Interviewer: The target is the anti-sigma 70 protein from Caudoviricetes.

Target sequence: MSSTESTELCRDIVATASILIKFEMCHIMDSQSSFVEFLNAAGFRTVRGKEFSKMSFRKMWERLSPSEIKDILSEFDSRNFDILSTMVER

Starting binder: MKIREKYRKKLKKSGILSDKKIEEILDYAEKNAEGDENKAAEYVLLYLAGGNPKRLIKLYKSLEA

Computed backbone of the complex, before any changes:
């Protein structure tokens, strides 16, 4: 089980992805690289306070179990689940 | 441009932004996007965040209400 800080960060990131979907801005999530760049520009940082790289973004999600990821995603609009799952489970 | 009107409606729907603030966001996005509609959309959210991603979370919660 990951730390509370890491889980809250993941939840905030999914909320941000949900905003992009609601604003019809899914092109930002066409790749992990573009999404990571957006997160950094918005001020997101890793739990260690560093800018995300594509690798640190992937490793953050890899530390969570599939059930933890599903629990986080279930807090958000289920119609967006396919898009959100693709972004976090690569 | 139609993208300006689209985002004005979405920002107004949130209920947490004044008309003045909404126009500031749209002015910034239009000026800095230099005609790139994808960049304009991106700059709307980046200006709103202002370096603090918790502002995006607040927007999300207001839209979920």
């Amino acid at each position: 089980m990951s730390s509370t800080e890491s889980t809250e960060l993941c939840r905030d990131i999914v909320a941000t992805a949900s905003i992009l979907i609601k604003f019809e801005m899914c092109h930002i999530m066409d790749s992990q690289s573009s999404f990571v760049e957006f997160l950094n520009a918005a001020g997101f940082r890793t739990v260690r306070g560093k800018e995300f790289s594509k690798m640190s973004f992937r490793k953050m999600w890899e530390r969570l179990s599939p059930s933890e990821i599903k629990d986080i995603l279930s807090e958000f609009d289920s119609r967006n689940f396919d898009i959100l799952s693709t972004m976090v489970e690569r | 441009m139609k993208i300006r009107e689209k985002y004005r409606k979405k920002l107004k729907k949130s209920g947490i932004l004044s008309d003045k603030k909404i126009e500031e966001i749209l002015d910034y996005a239009e000026k800095n996007a230099e005609g790139d509609e994808n960049k304009a959309a991106e700059y709307v959210l980046l200006y709103l965040a202002g370096g603090n991603p918790k502002r995006l979370i607040k927007l999300y919660k207001s839209l979920e209400a």

Designer: Every structure here is a computed model, and every binding outcome a prediction rather than a measurement.

Interviewer: The first step is E42I/Y43K. What do those binder residues touch, and what happens?

Designer: Glu42 rests against the target's Ile28 and Phe38, while Tyr43 has no lasting contact. The variant is expected to be a weaker binder, so the starting design stays. Ile42 adds target Met25, but the binder's Leu11 loses target Phe23, which may offset that gain.

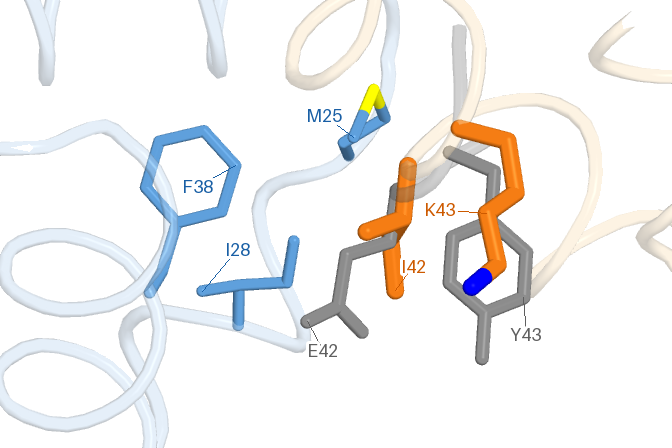
E42I/Y43K near target Met25, Ile28 and Phe38, with old side chains gray, new ones orange and target residues blue. These views use one predicted model apiece and draw its polar contacts as dashes; some don't hold up in repeat predictions, and the text doesn't count them.

Interviewer: What about A41V/P53A?

Designer: The binder's Ala41 touches target Met25, and Pro53 lies against the target's loop residues Gly43 and Phe44. A much weaker binder is expected, and it cannot be placed reliably. Valine might crowd a tight spot, or losing proline might loosen the start of helix 4.

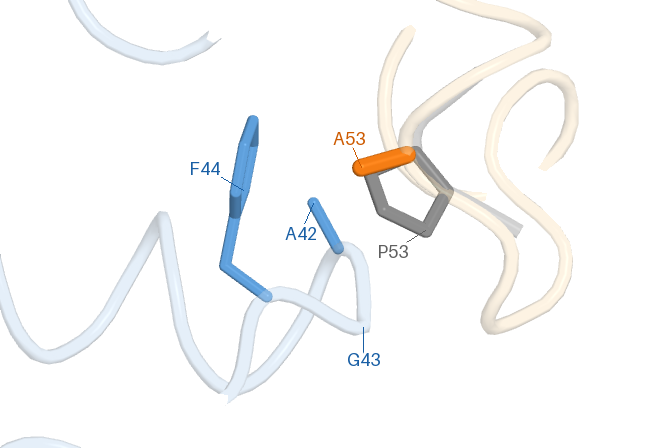
P53A beside target Ala42, Gly43 and Phe44.

Interviewer: How does K10L/I57V fare?

Designer: Lys10, in helix 1, hydrogen-bonds to the target's Lys22 backbone, touches its Phe23 and forms a salt bridge with its Glu24. Ile57 meets target Asp12. This is expected to be a stronger binder and becomes the best design so far. Leu10 keeps only Phe23, and Val57 keeps Asp12. Leucine may suit the aromatic ring better, though either change could be responsible.

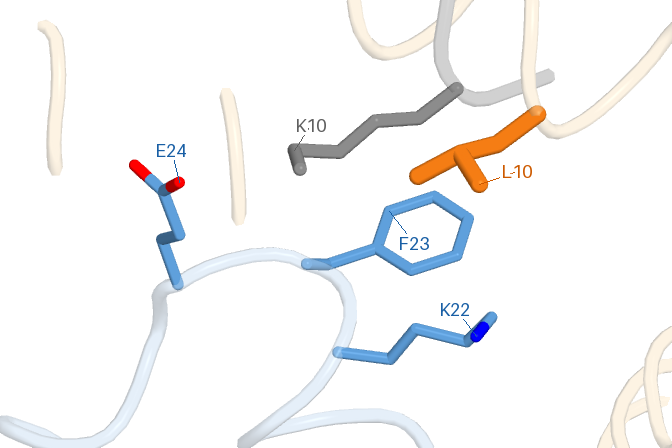
K10L beside target Lys22, Phe23 and Glu24.

Interviewer: From there, what does N52S/L56I do?

Designer: Asn52, in a loop, grazes target Ala42, and Leu56 leans on target Phe38. The result is expected to be a weaker binder and is dropped. Ser52 still grazes Ala42, while Ile56 shifts to target Thr16 and Ile19. Leaving the Phe38 ring may be the cost.

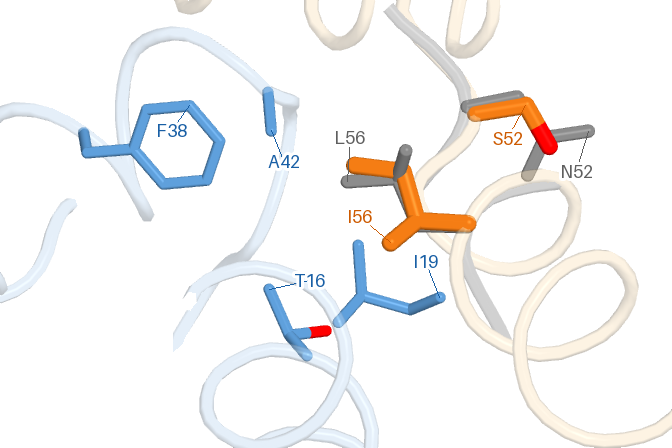
N52S/L56I with target Thr16, Ile19, Phe38 and Ala42.

Interviewer: And A41P/V57I, where the alanine touches target Met25 and the valine target Asp12?

Designer: Expect a weaker binder, so neither change stays. Both contacts survive, leaving the loss unexplained. Proline may strain helix 3, and restoring isoleucine could also contribute.

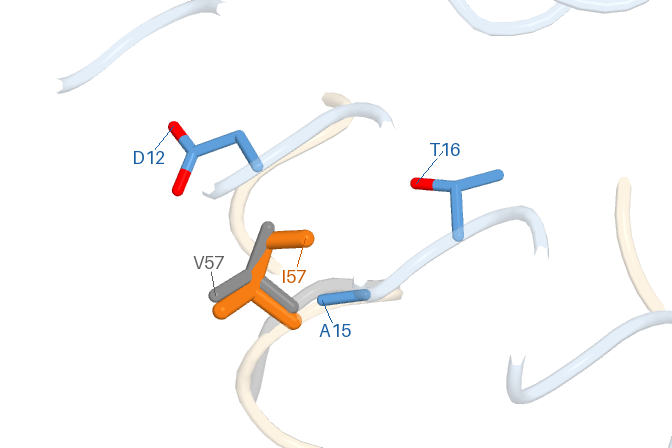
V57I near target Asp12, Ala15 and Thr16.

Interviewer: What comes of A49G/Y60L?

Designer: Ala49 only brushes target Ala42, but Tyr60 spreads across the target's Ala15, Ser18, Ile19 and Phe76. This version is expected to be a far weaker binder, with no dependable bound arrangement. Leucine probably cannot cover what the broad ring covers, and glycine may destabilize helix 3.

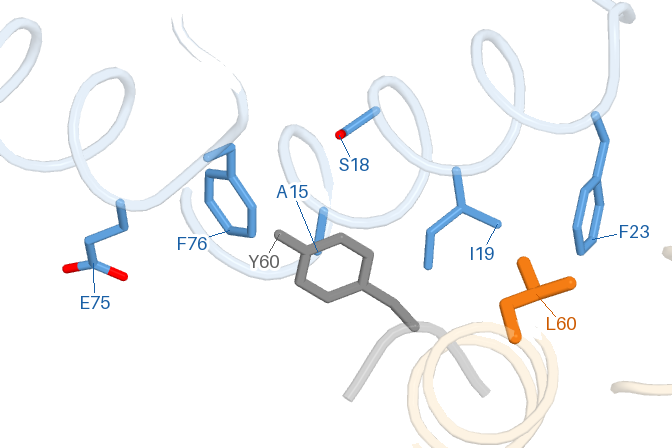
Y60L with target residues including Ala15, Ser18, Ile19 and Phe76.

Interviewer: What does E42Q/L45F give?

Designer: Glu42 touches target Ile28 and Phe38, and Leu45 sits among the target's hydrophobic Ile19, Phe23, Met25 and Phe38. The pair is expected to make a much weaker binder. Those contacts all persist, Phe45 adds target Leu20, and the binder's Ala49 settles against target Ala42. The ring may be too bulky, or the lost charge may matter.

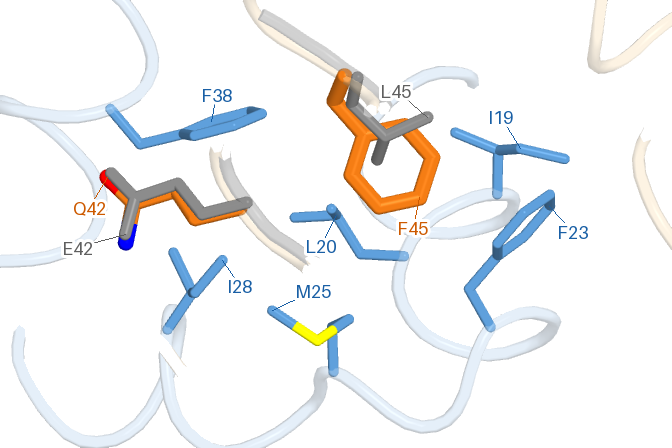
E42Q/L45F among target Ile19, Leu20, Phe23, Met25, Ile28 and Phe38.

Interviewer: How about Y7F/L59I?

Designer: Tyr7 lies against target Phe23 and hydrogen-bonds to its backbone, while Leu59 touches target Ile19 and Phe23. A weaker binder is expected here. Phe7 keeps the packing but has no hydroxyl for the bond. Ile59 loses Phe23, and the binder's Leu45 loses Ile19. These losses probably outweigh contacts gained by its Ala49 and Lys54.

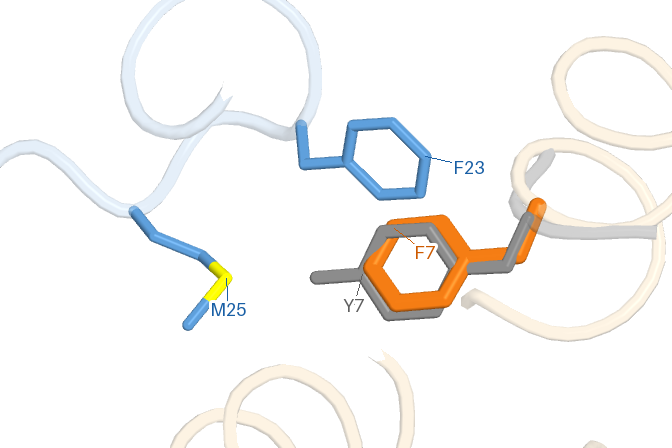
Y7F beside target Phe23 and Met25.

Interviewer: I3K/S62E alters a loop residue and one in helix 4, neither in steady contact with the target. What follows?

Designer: It is expected to be a stronger binder, and both changes join the best design so far. Lys3 forms a salt bridge with target Glu24, while Glu62 finds no stable partner on the target. The new charge pair is the likelier cause, although it is never tested alone.

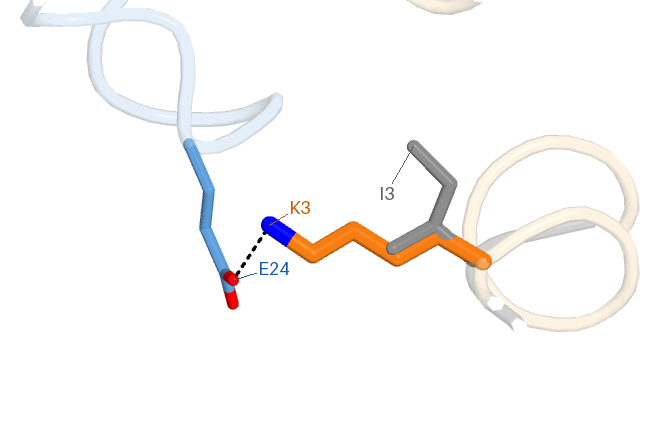
I3K beside target Glu24.

Interviewer: What happens with K6R/L63I?

Designer: Lys6 lies along target Glu24 and forms a salt bridge with it, and Leu63 touches target Lys22. The expectation is a much weaker binder, so both are discarded. Arg6 keeps its contacts and adds a hydrogen bond to the Lys22 backbone, and Ile63 still reaches Lys22. The contacts do not explain this result.

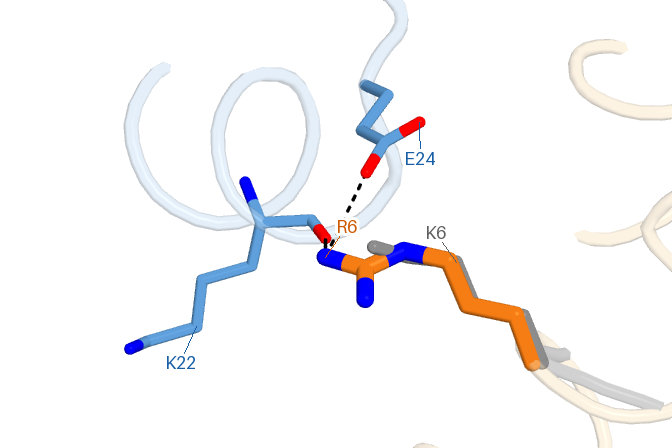
K6R with target Lys22 and Glu24.

Interviewer: And with L10F/K54Y?

Designer: Leu10 now touches target Lys22 and Phe23, and Lys54 makes a salt bridge with target Asp12. This design is expected to be a far weaker binder. Phe10 retains only Phe23, and Tyr54 touches Asp12 without pairing charges. The binder's Lys6 and Leu63 also lose packing, so bulkier side chains may be disturbing the fit.

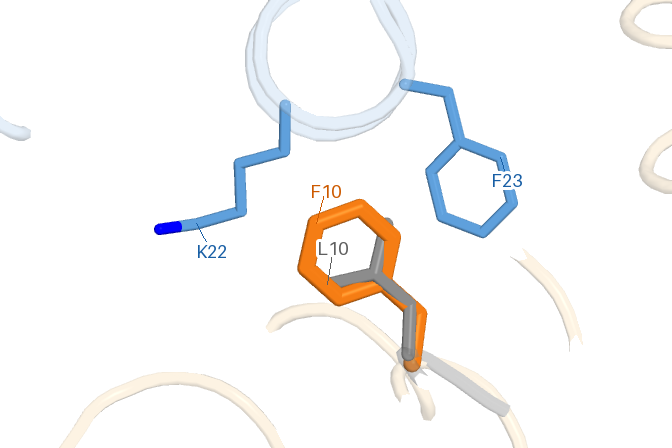
L10F beside target Lys22 and Phe23.

Interviewer: Where does N38P/L45A lead?

Designer: Asn38 meets target His27, and Leu45 occupies the hydrophobic patch. A much weaker binder is expected, and its position on the target is uncertain. Alanine probably leaves a hollow in that patch, and proline may also disturb helix 3.

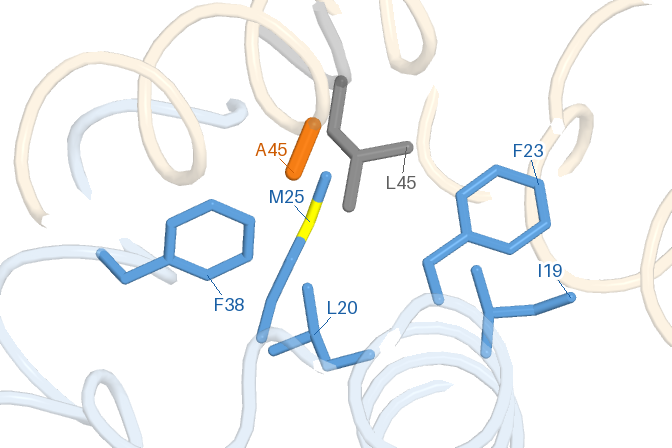
L45A among target Ile19, Leu20, Phe23, Met25 and Phe38.

Interviewer: In N38T/P53Q, the asparagine touches target His27 and the proline target Gly43 and Phe44. What is the outcome?

Designer: That is expected to be a weaker binder. Both replacements keep those contacts, and Gln53 adds a hydrogen bond between its backbone and that of target Ala42. Proline's rigidity may be worth more than the bond, though threonine could share the blame.

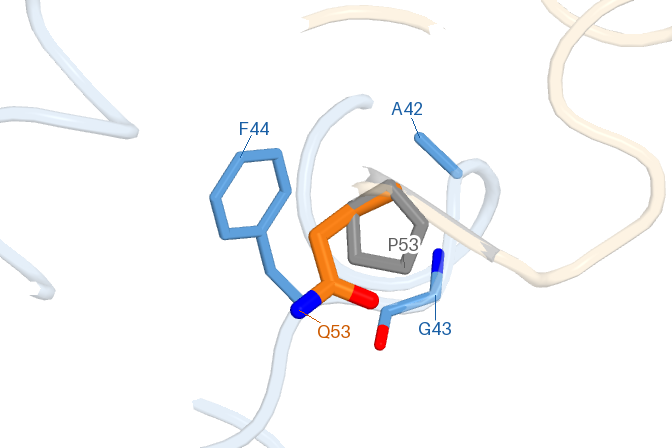
P53Q near target Ala42, Gly43 and Phe44.

Interviewer: What about A33G/Y43E?

Designer: Neither Ala33 in helix 2 nor Tyr43 in helix 3 touches the target consistently. The variant is expected to be a stronger binder and becomes the best design so far. The replacements make no steady contact either, but the binder's Tyr7 now reaches target Met25. The effect is presumably indirect, perhaps a shift in how the helices sit.

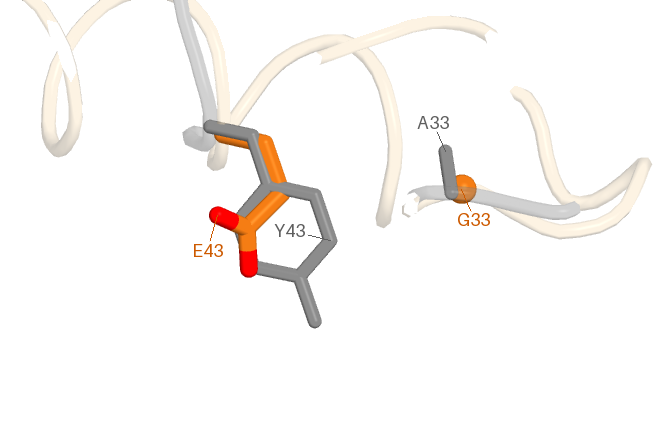
A33G/Y43E, with no target residue near enough to draw.

Interviewer: How does N38Y/L45F compare with that?

Designer: Asn38 still meets target His27, and Leu45 the hydrophobic patch. Expect a much weaker binder, so neither is kept. Tyr38 holds His27, but Phe45 trades target Ile19 for Leu20. The binder's Tyr60 also loses Ile19, although its Leu63 gains it. Both steps containing Phe45 fare badly, which suggests the ring is too large.

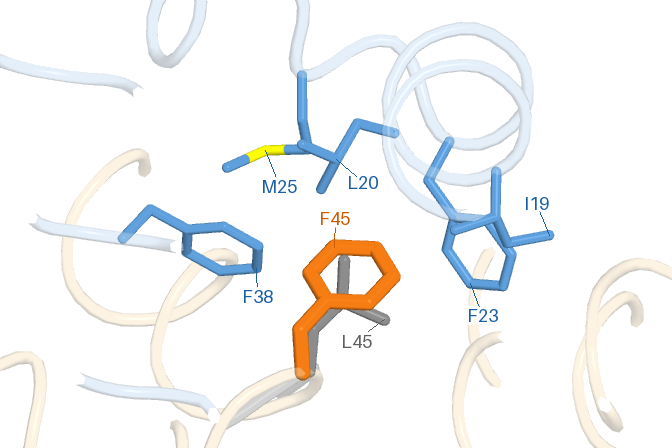
L45F with target Ile19, Leu20, Phe23, Met25 and Phe38.

Interviewer: And L10E/V57Y?

Designer: Leu10 rests on target Lys22 and Phe23, and Val57 on target Asp12. This is expected to be a far weaker binder. Glu10 keeps only Phe23, while Tyr57 moves to the target's Arg11 and Ala15 and hydrogen-bonds to its Glu75. The binder's Leu45 gains target Leu20, but Leu56 and Leu59 lose target Phe38 and Phe23, respectively. Lost packing and a negative charge against Phe23 are both plausible costs.

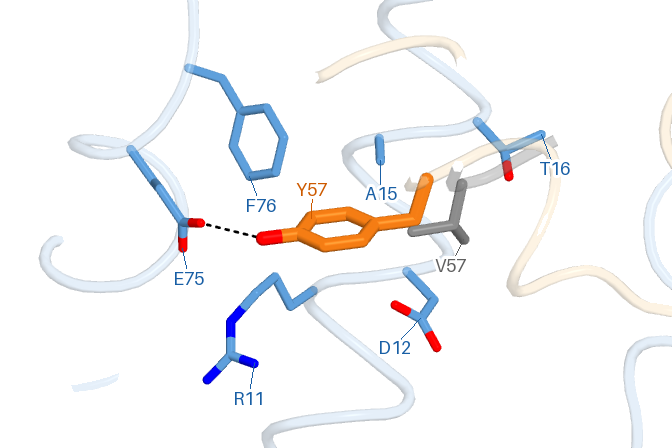
V57Y with target residues including Arg11, Asp12, Ala15 and Glu75.

Interviewer: Which design is best overall?

Designer: The one carrying I3K/K10L/A33G/Y43E/I57V/S62E. It is expected to be a much stronger binder than the start, and its interface is modeled with confidence.

Final sequence: MKKREKYRKLLKKSGILSDKKIEEILDYAEKNGEGDENKAAEEVLLYLAGGNPKRLVKLYKELEA

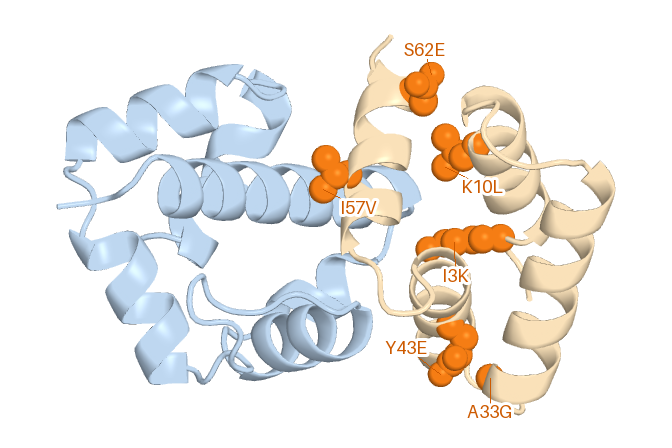
The final complex, with the target pale blue, the binder pale orange and side chains that differ from the start as orange spheres.

Interviewer: What does this target want from a binder?

Designer: The predictions favor closely fitted hydrophobic cover for the target's Ile19, Phe23, Met25 and Phe38. On the binder, that means leucine at 45, supported by leucines at 10, 11, 46, 56 and 59, tyrosines at 7 and 60, and a small alanine at 41. Around this core, they favor Pro53 against the target's Gly43 and Phe44, a compact Val57 by its Asp12, Lys3 and Lys6 paired with its Glu24, and Leu63 and Glu64 at its Lys22.

They disfavor enlarging or shrinking Leu45, removing the Tyr60 ring, replacing Pro53, and swapping interface leucines for isoleucine. Because the changes come in pairs, each preference is an inference, but added contacts alone repeatedly fail to improve predicted binding.